The target is the S23 ribosomal protein from Bacteroidota, possibly a single domain of it.

Target sequence: MKRFEDLEVYQKAFEFSIKIYKITSSKIFDSNIKNQIQRAVLSIPLNIAEGFELQSNKQFVKFLYISKGSSGEVRSLLRICERLEYLESKNVQELIIESENISKQLSKFINYLKRSEIY

Starting binder: GESWFSEEDRELYEALKRAMESFFLNARARRGARDKDGNPLYYDDDTARKYIQEEFMDKLQDLMRKLFEENESQ

Structure prediction before any mutation:
Amino acid sequence: MKRFEDLEVYQKAFEFSIKIYKITSSKIFDSNIKNQIQRAVLSIPLNIAEGFELQSNKQFVKFLYISKGSSGEVRSLLRICERLEYLESKNVQELIIESENISKQLSKFINYLKRSEIY
Amino acid sequence: GESWFSEEDRELYEALKRAMESFFLNARARRGARDKDGNPLYYDDDTARKYIQEEFMDKLQDLMRKLFEENESQ
Repeated sequence: MKRFEDLEVYQKAFEFSIKIYKITSSKIFDSNIKNQIQRAVLSIPLNIAEGFELQSNKQFVKFLYISKGSSGEVRSLLRICERLEYLESKNVQELIIESENISKQLSKFINYLKRSEIY
Repeated sequence: GESWFSEEDRELYEALKRAMESFFLNARARRGARDKDGNPLYYDDDTARKYIQEEFMDKLQDLMRKLFEENESQ
């Protein structure tokens, strides 16, 4: 039975992770920055799925906050990559918007879960 | 916006999706795991979760690195 894969925010975070890996796999990237952004972006869908599998709204919210924190880390690293000229501003702008949309979806989901009587 | 995905990227997307699904099925099976002598492999379920998640993140990063290897550009 597949459940976390049906979540829109998981699907978006997963697709976002692939985009980040594609754009950051060039040789121009410093290996430390590359590792940091790639690990941070994978943390988003991983923690959504992990929290879902705990079958507890309180635990799920905790992991969704971890995912939201990781989304913010990716945004910060994207700005650094832009300043260091590893990424073009146009691409950074698109990815920032996508990360912000994921963060908004996470916040809406967190608020939904907190309003549940079984929270 | 513009598509970030080619047809080849779709295959990579599906491979990664299957890896994530397989990980969580395996992690569920391993959470209460015991060795051959019946001793718990982990101190408690939260500790087991932490170690399994870190192990998976390392393997997932390795898989992603192989799928997007830059040494074969073109």

All structures and binding effects here are computed, not measured, and may be mistaken.

## Mutant 1: F23T

F23, on the binder's first helix, only grazes target E50. The predicted binding verdict on F23T: worsened. The mutant cannot be placed on the target with confidence and is dropped. So faint a contact does not explain the loss, though threonine is a weak helix former and may unsettle the binder.

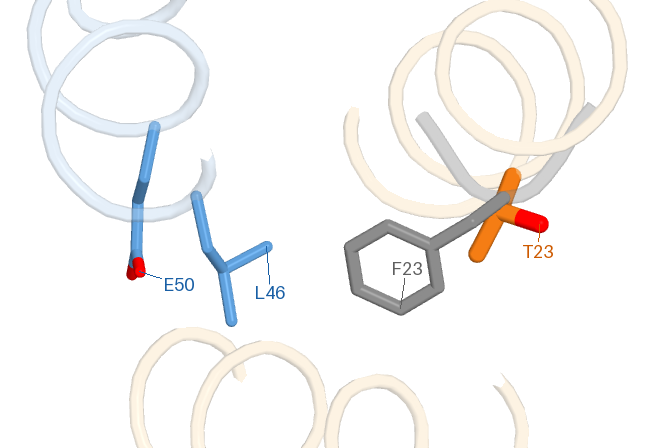
F23T near target L46 and E50, with the old side chain gray, the new one orange and target residues blue. Each close-up shows one of several predicted models, with close polar atoms joined by dashes; the description keeps to bonds found in a majority of the models.

## Mutant 2: K17T

K17, also on the first helix, lies against target F14. Predicted affinity following K17T turns out higher, and this mutant becomes the parent for further changes. T17 packs against target F4 and E5 and hydrogen-bonds to target Y10. Binder Y13 also picks up target Y10 and Q11, and binder E21 reaches target F4. A short, uncharged side chain probably lets the helix settle against this aromatic patch.

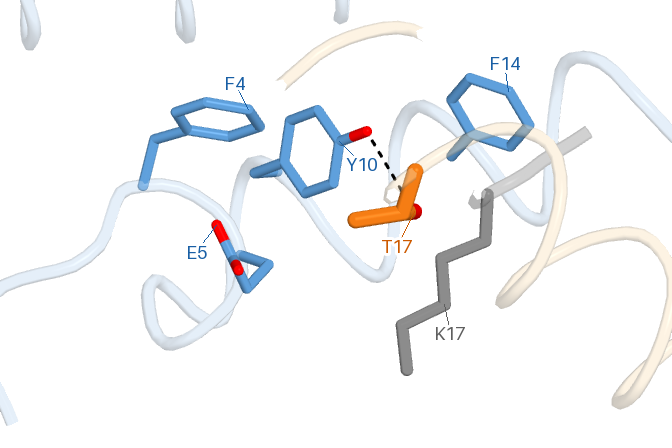
K17T with target F4, E5, Y10 and F14.

## Mutant 3: Q61Y

Q61, on the second helix, rests on target R39 and hydrogen-bonds to both that residue and the backbone of target N35. Checked in silico, Q61Y looks like a severe downgrade. No reliable pose emerges, and the parent stays. A large, rigid ring may simply not fit here.

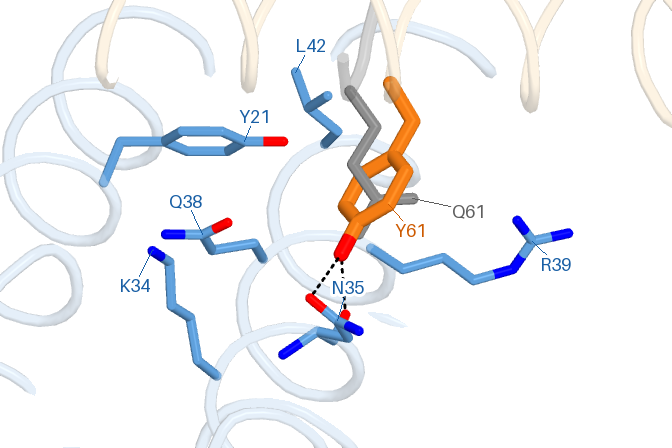
Q61Y among target Y21, N35, Q38, R39 and L42.

## Mutant 4: M64F

M64, further along the second helix, packs against target Y21 and L42. Computed against the parent, M64F is negative for binding and is not kept. F64 retains those neighbors and adds target F14 and I18, while binder F5 gains target I18. Extra contact evidently need not mean a better fit; flexible methionine may follow this surface more easily than a flat ring.

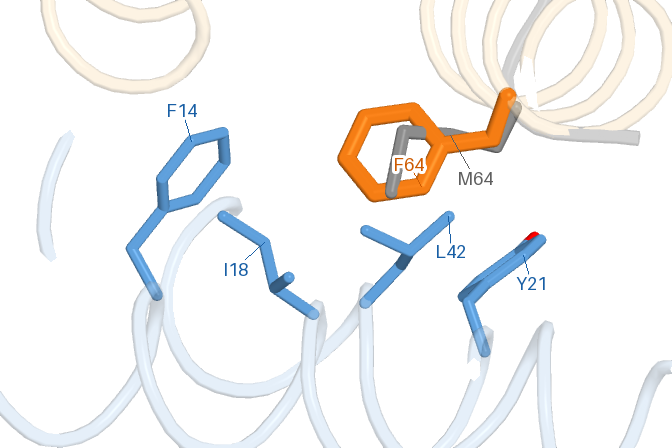
M64F with target F14, I18, Y21 and L42.

## Mutant 5: Y13I+M57Y

Binder Y13 covers target Y10, Q11 and F14, and binder M57 sits among target R39, L42, S43 and L46. The predicted verdict on Y13I+M57Y: much worsened. The pair yields no trustworthy pose and is discarded. Losing a broad aromatic face at 13 or crowding the site at 57 could each be responsible.

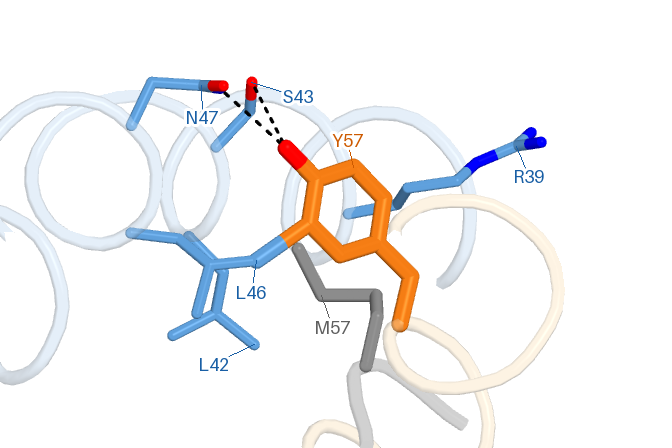
The M57Y mutation with target R39, L42, S43 and L46.

## Mutant 6: E54Q+L60I

On the second helix, E54 forms a salt bridge with target R39 and L60 touches target L42. Modelled affinity following E54Q+L60I turns out lower, so the parent stands. Neutral Q54 hardly reaches the arginine, I60 still meets target L42, and binder F24 loses target L46. The missing charge is a plausible cause, but the effect of isoleucine's branching cannot be separated from it.

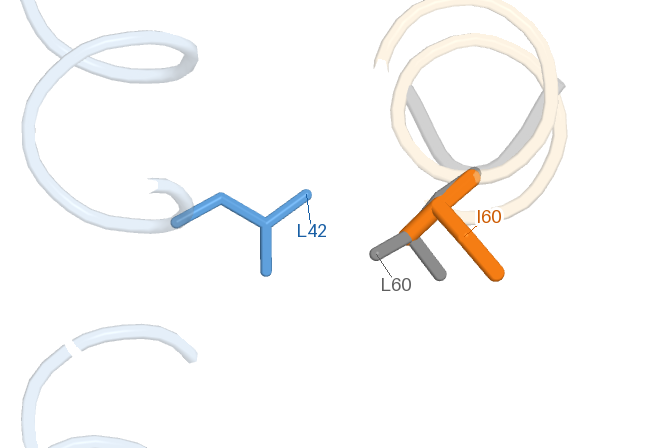
The L60I mutation beside target L42.

## Mutant 7: T17N+M20A

Binder T17 contacts target F4, E5 and Y10, while M20, a turn away, nestles among target F4, Y10, F14 and L46. Checked in silico, T17N+M20A looks like a downgrade. Its pose is uncertain, and neither mutation is kept. Alanine would leave a hydrophobic hollow largely empty, although asparagine at 17 may share the blame.

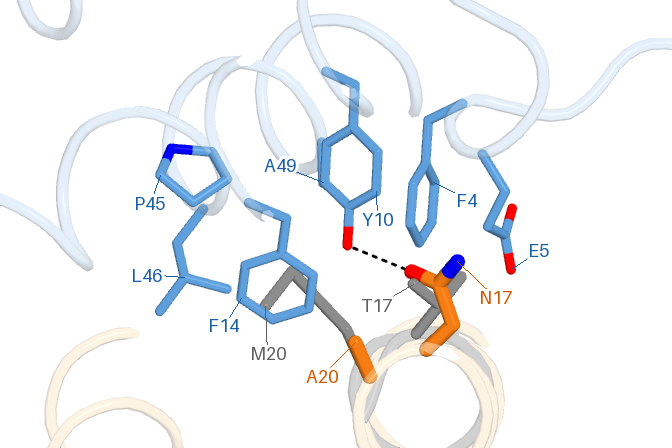
T17N+M20A with target F4, E5, Y10, F14 and L46.

## Mutant 8: F24V

F24, on the first helix, spans target L46, A49, E50 and E53. Computed against the parent, F24V is positive for binding and is carried forward. V24 keeps target A49, E50 and E53, and neighboring binder F23 now packs on target L46 and E50. The smaller side chain seems to make room for that ring. This outweighs losing the contact of binder M20 with target Y10 and the hydrogen bond from binder Q61 to target N35.

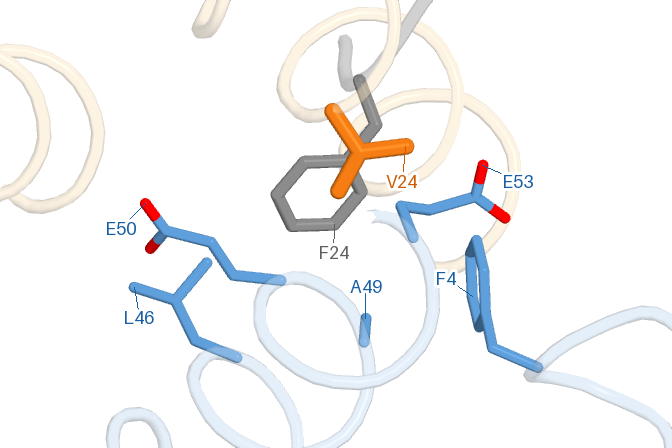
F24V with target L46, A49, E50 and E53.

## Mutant 9: F23T

F23T returns in a parent where F23 lies against target L46 and E50. The predicted verdict this time: sharply worsened, and the mutation is again dropped. T23 makes no lasting target contact. A new salt bridge from binder R28 to target E53 does not compensate, nor does binder M57 reaching target L46. The heavier penalty fits a ring that has become part of the interface.

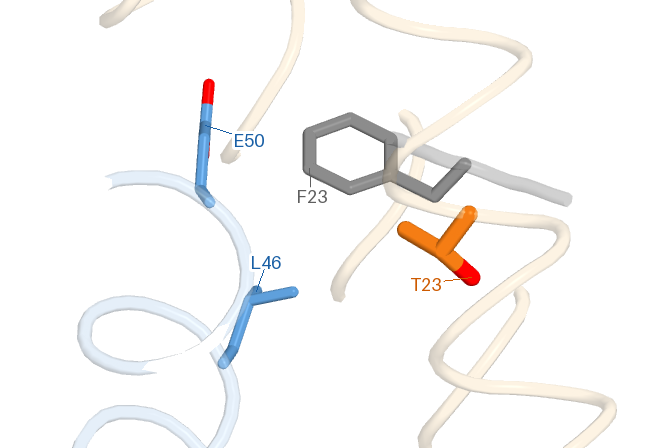
F23T in the V24 parent, with target L46 and E50.

## Mutant 10: E54D+F68L

In this parent, binder E54 only brushes target R39, and F68, late in the second helix, leans on target Y21 and K22. Predicted affinity following E54D+F68L turns out higher, making this the new parent. D54 engages target R39 through a salt bridge and a backbone hydrogen bond, while L68 keeps the ring's partners. Binder Q61 and R65 gain target Y21, and binder M64 trades target L42 for I18. The shorter acid may be better placed, or leucine may let the helix reseat; neither is tested alone.

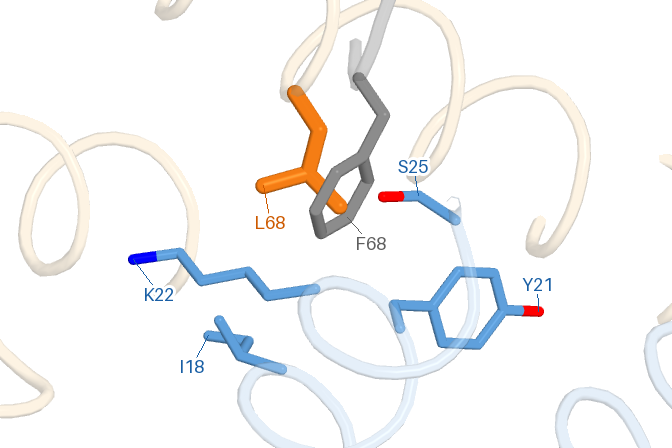
The F68L mutation with target I18, Y21, K22 and S25.

## Mutant 11: M57Q+L68R

Binder M57 packs against target R39, L42 and S43, and binder L68 against target Y21 and K22. Checked in silico, M57Q+L68R looks like a major downgrade and is discarded. Q57 retains only target R39, and R68 just skims target S25. Binder L12 loses target I18, and binder Y13 loses target Y10 and Q11. Both mutations put polar groups where nonpolar ones packed, and arginine may also be repelled by target K22, so either could displace the binder.

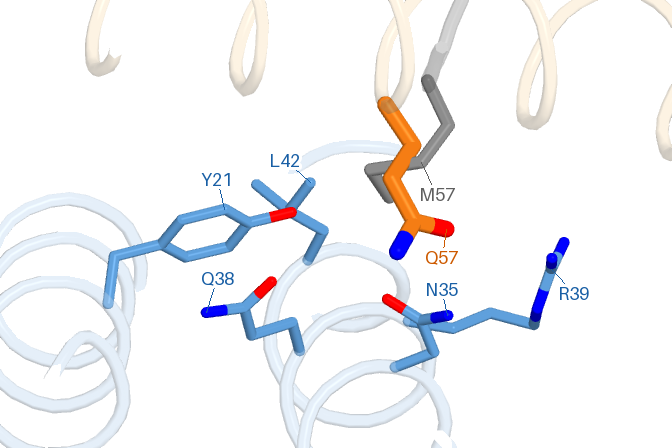
The M57Q mutation, with the old binder laid onto the new pose, near target Y21, Q38, R39 and L42.

## Mutant 12: L25K+R65Y

Binder L25 scarcely touches target E53, whereas binder R65 rests on target Y21 and hydrogen-bonds to target N35 and Q38. Computed against the parent, L25K+R65Y is essentially flat for binding and is not adopted. K25 finds no steady partner. Y65 packs on target Y21 and Q38 and keeps a hydrogen bond to the latter. Binder L16 and L60 gain hydrophobic contacts, but binder D54 loses its bonds to target R39, so gains and losses may cancel.

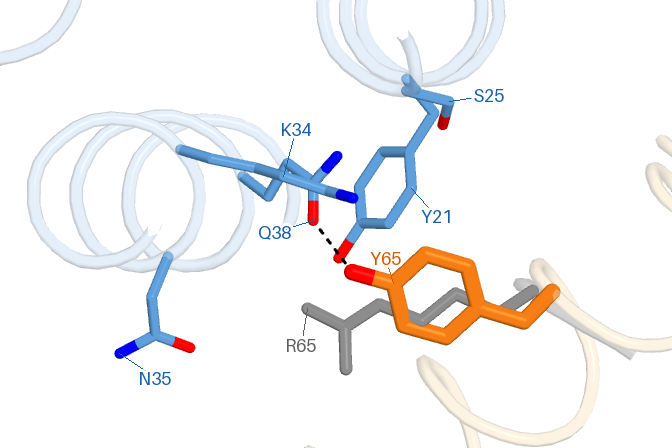
The R65Y mutation with target Y21, N35 and Q38.

## Mutant 13: M20R

Binder M20 is enclosed by target F4, Y10, F14, P45 and L46. The predicted verdict on M20R: greatly worsened. The model finds no convincing pose, and methionine stays. Arginine would bury a charge in a largely nonpolar hollow. Together with the earlier alanine-containing mutant, this suggests the site needs hydrophobic filling.

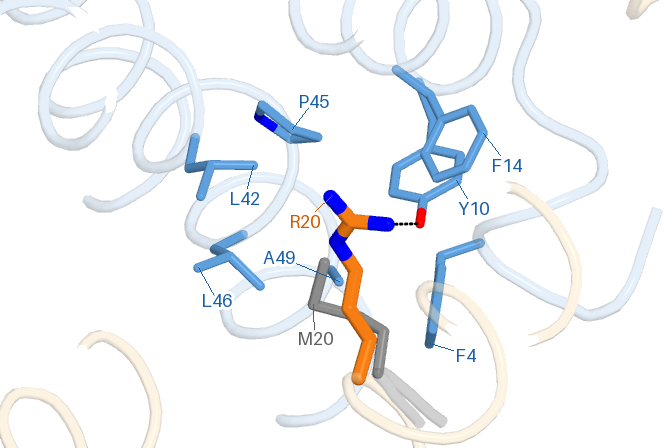
M20R among target F4, Y10, F14, P45 and L46.

## Mutant 14: V24Y

Binder V24 sits against target A49, E50 and E53. Modelled affinity following V24Y turns out far lower, so valine remains. Y24 keeps those contacts, adds target L46 and even hydrogen-bonds to its backbone, but binder F23 loses target L46 and E50. This mirrors F24V: an aromatic ring at 24 appears to keep its neighbor off the target.

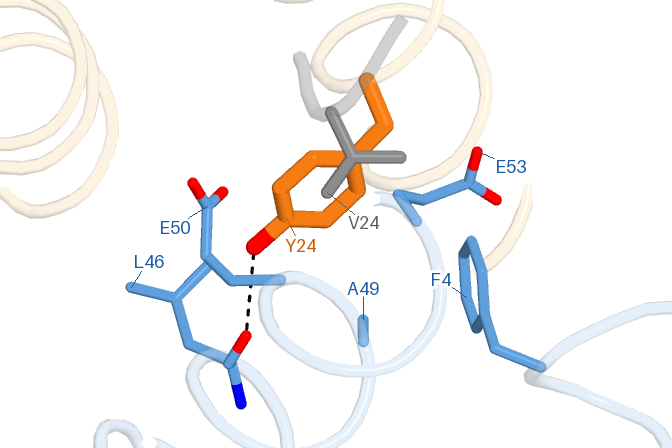
V24Y with target L46, A49, E50 and E53.

## Mutant 15: F5L

F5, in the binder's N-terminal loop, touches target E15. Checked in silico, F5L looks like a downgrade and is left behind. L5 still touches target E15, now joined by binder W4. Farther off, binder D54 loses its bonds to target R39, and binder R65 its hydrogen bond to target N35. A shifted pose is possible, but the local contacts offer no explanation.

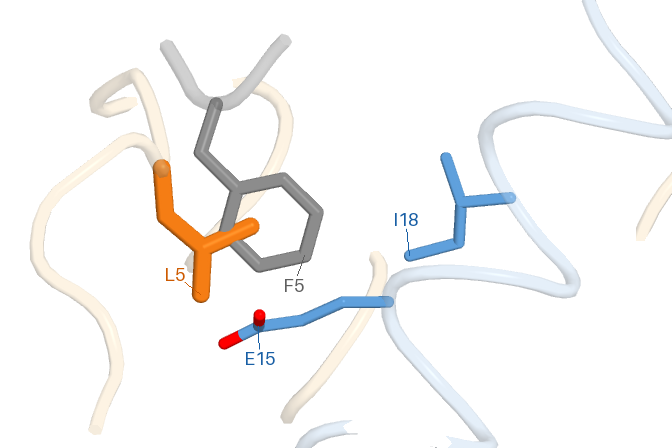
F5L beside target E15 and I18.

## Mutant 16: G1S+Q53K

G1, at the binder's tip, has no steady target contact. Q53, on the second helix, packs on target L46 and hydrogen-bonds to target N47 and E50. Computed against the parent, G1S+Q53K is negative for binding and is not kept. S1 stays free, while K53 holds target L46 and N47 and forms a salt bridge with target E50. However, binder F23 loses target E50 and binder M20 loses target F4. Lysine is the likelier cause, perhaps gaining its ion pair at the expense of packing.

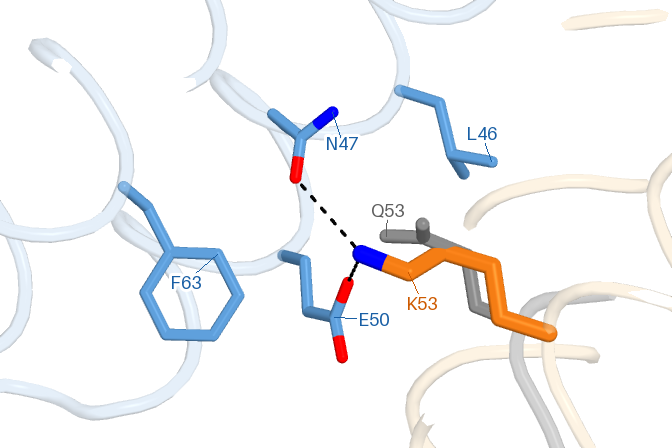
The Q53K mutation with target L46, N47, E50 and F63.

## Mutant 17: M57I+Q61L

Binder M57 contacts target R39, L42 and S43. A turn later, Q61 rests on target R39 and hydrogen-bonds to it and to target Y21. The predicted verdict on M57I+Q61L: improved, and the mutant becomes the parent. I57 packs against target R39 and L46, and L61 against target Y21, Q38 and L42. Binder L16, A27 and R28 gain target I18, E50 and L54, respectively, though binder T17 and R65 give up some contacts. Medium-sized aliphatic side chains seem to suit a stretch where tyrosine-containing mutants fare badly, but the credit belongs to the pair.

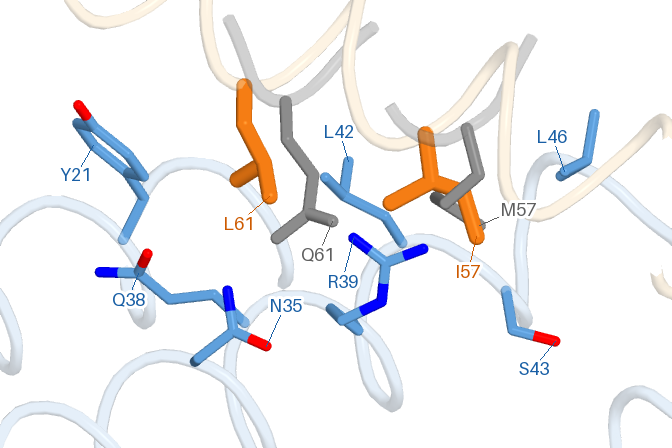
M57I+Q61L with target Y21, Q38, R39, L42 and L46.

## Mutant 18: N71E

N71, near the binder's C-terminus, makes no consistent contact with the target. Predicted affinity following N71E turns out about unchanged, and the parent is retained. E71 has no partner either, although binder T17 regains target E5. The position is probably too far from the interface for its charge to matter.

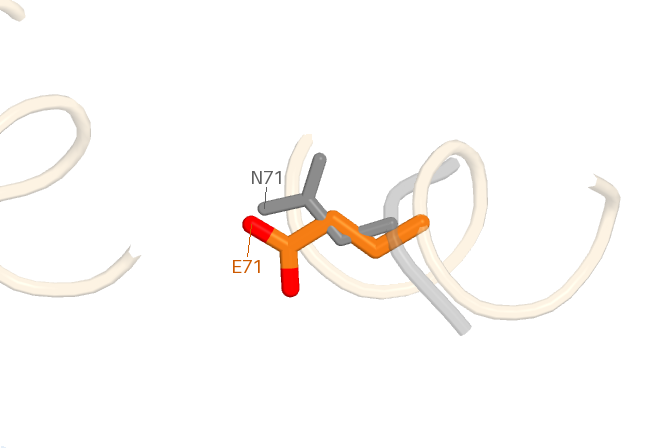
N71E, with no target residue near enough to draw.

## Mutant 19: E14D+E21R

On the first helix, E14 has no steady target contact, while E21 packs against target F4 and E5, close to the latter's negative charge. Checked in silico, E14D+E21R looks like a wash and is not adopted. D14 remains unengaged. R21 forms salt bridges with target E5 and E53 and packs on target F4, but also presses against the positive target R3. Exchanging one repulsion for another may explain the lack of gain.

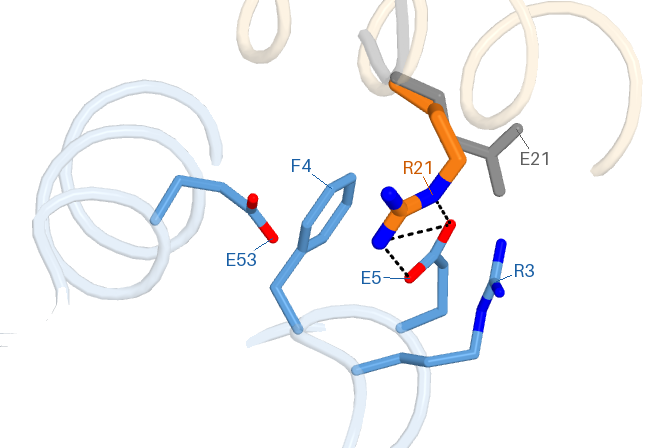
The E21R mutation with target R3, F4, E5 and E53.

## What the predictions favor

The best design carries K17T, F24V, E54D, M57I, Q61L and F68L. It is predicted to bind far better than the starting binder, with a confidently modelled interface.

Final binder: GESWFSEEDRELYEALTRAMESFVLNARARRGARDKDGNPLYYDDDTARKYIQDEFIDKLLDLMRKLLEENESQ

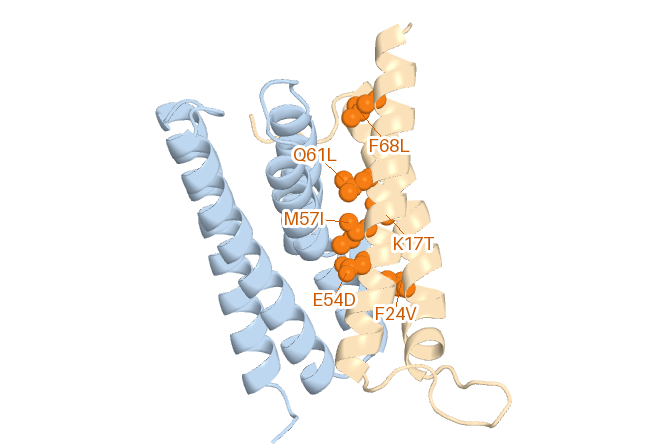
The final complex, with the target pale blue, the binder pale orange and side chains that differ from the start as orange spheres.

On the binder's first helix, the predictions favor methionine at 20 to fill the hollow formed by target F4, Y10, F14 and L46. Beside it belong a small threonine at 17, hydrogen-bonding to target Y10, and Y13 across the aromatic patch. Positions 23 and 24 work together: phenylalanine at 23 covers target L46 when 24 is a compact valine.

On the second helix, they favor aliphatic side chains at binder 57, 61, 64 and 68, along the strip from target L46 through L42 to Y21. Binder acids D54 and D58 pair with target R39, and neutral Q53 hydrogen-bonds to target N47 and E50. Support for 13, 54, 57, 68 and leucine at 61 comes only from paired mutations, so those preferences are less certain.

The predictions argue against a positive charge at binder 20, aromatic rings at 24, 61 or 64, shrinking F23 or F5 and, more tentatively, polar residues at 57 and 68. Extra salt bridges bring no predicted benefit when they disturb packing or introduce a new repulsion. Above all, the models favor hydrophobic side chains sized to let their neighbors reach the target too.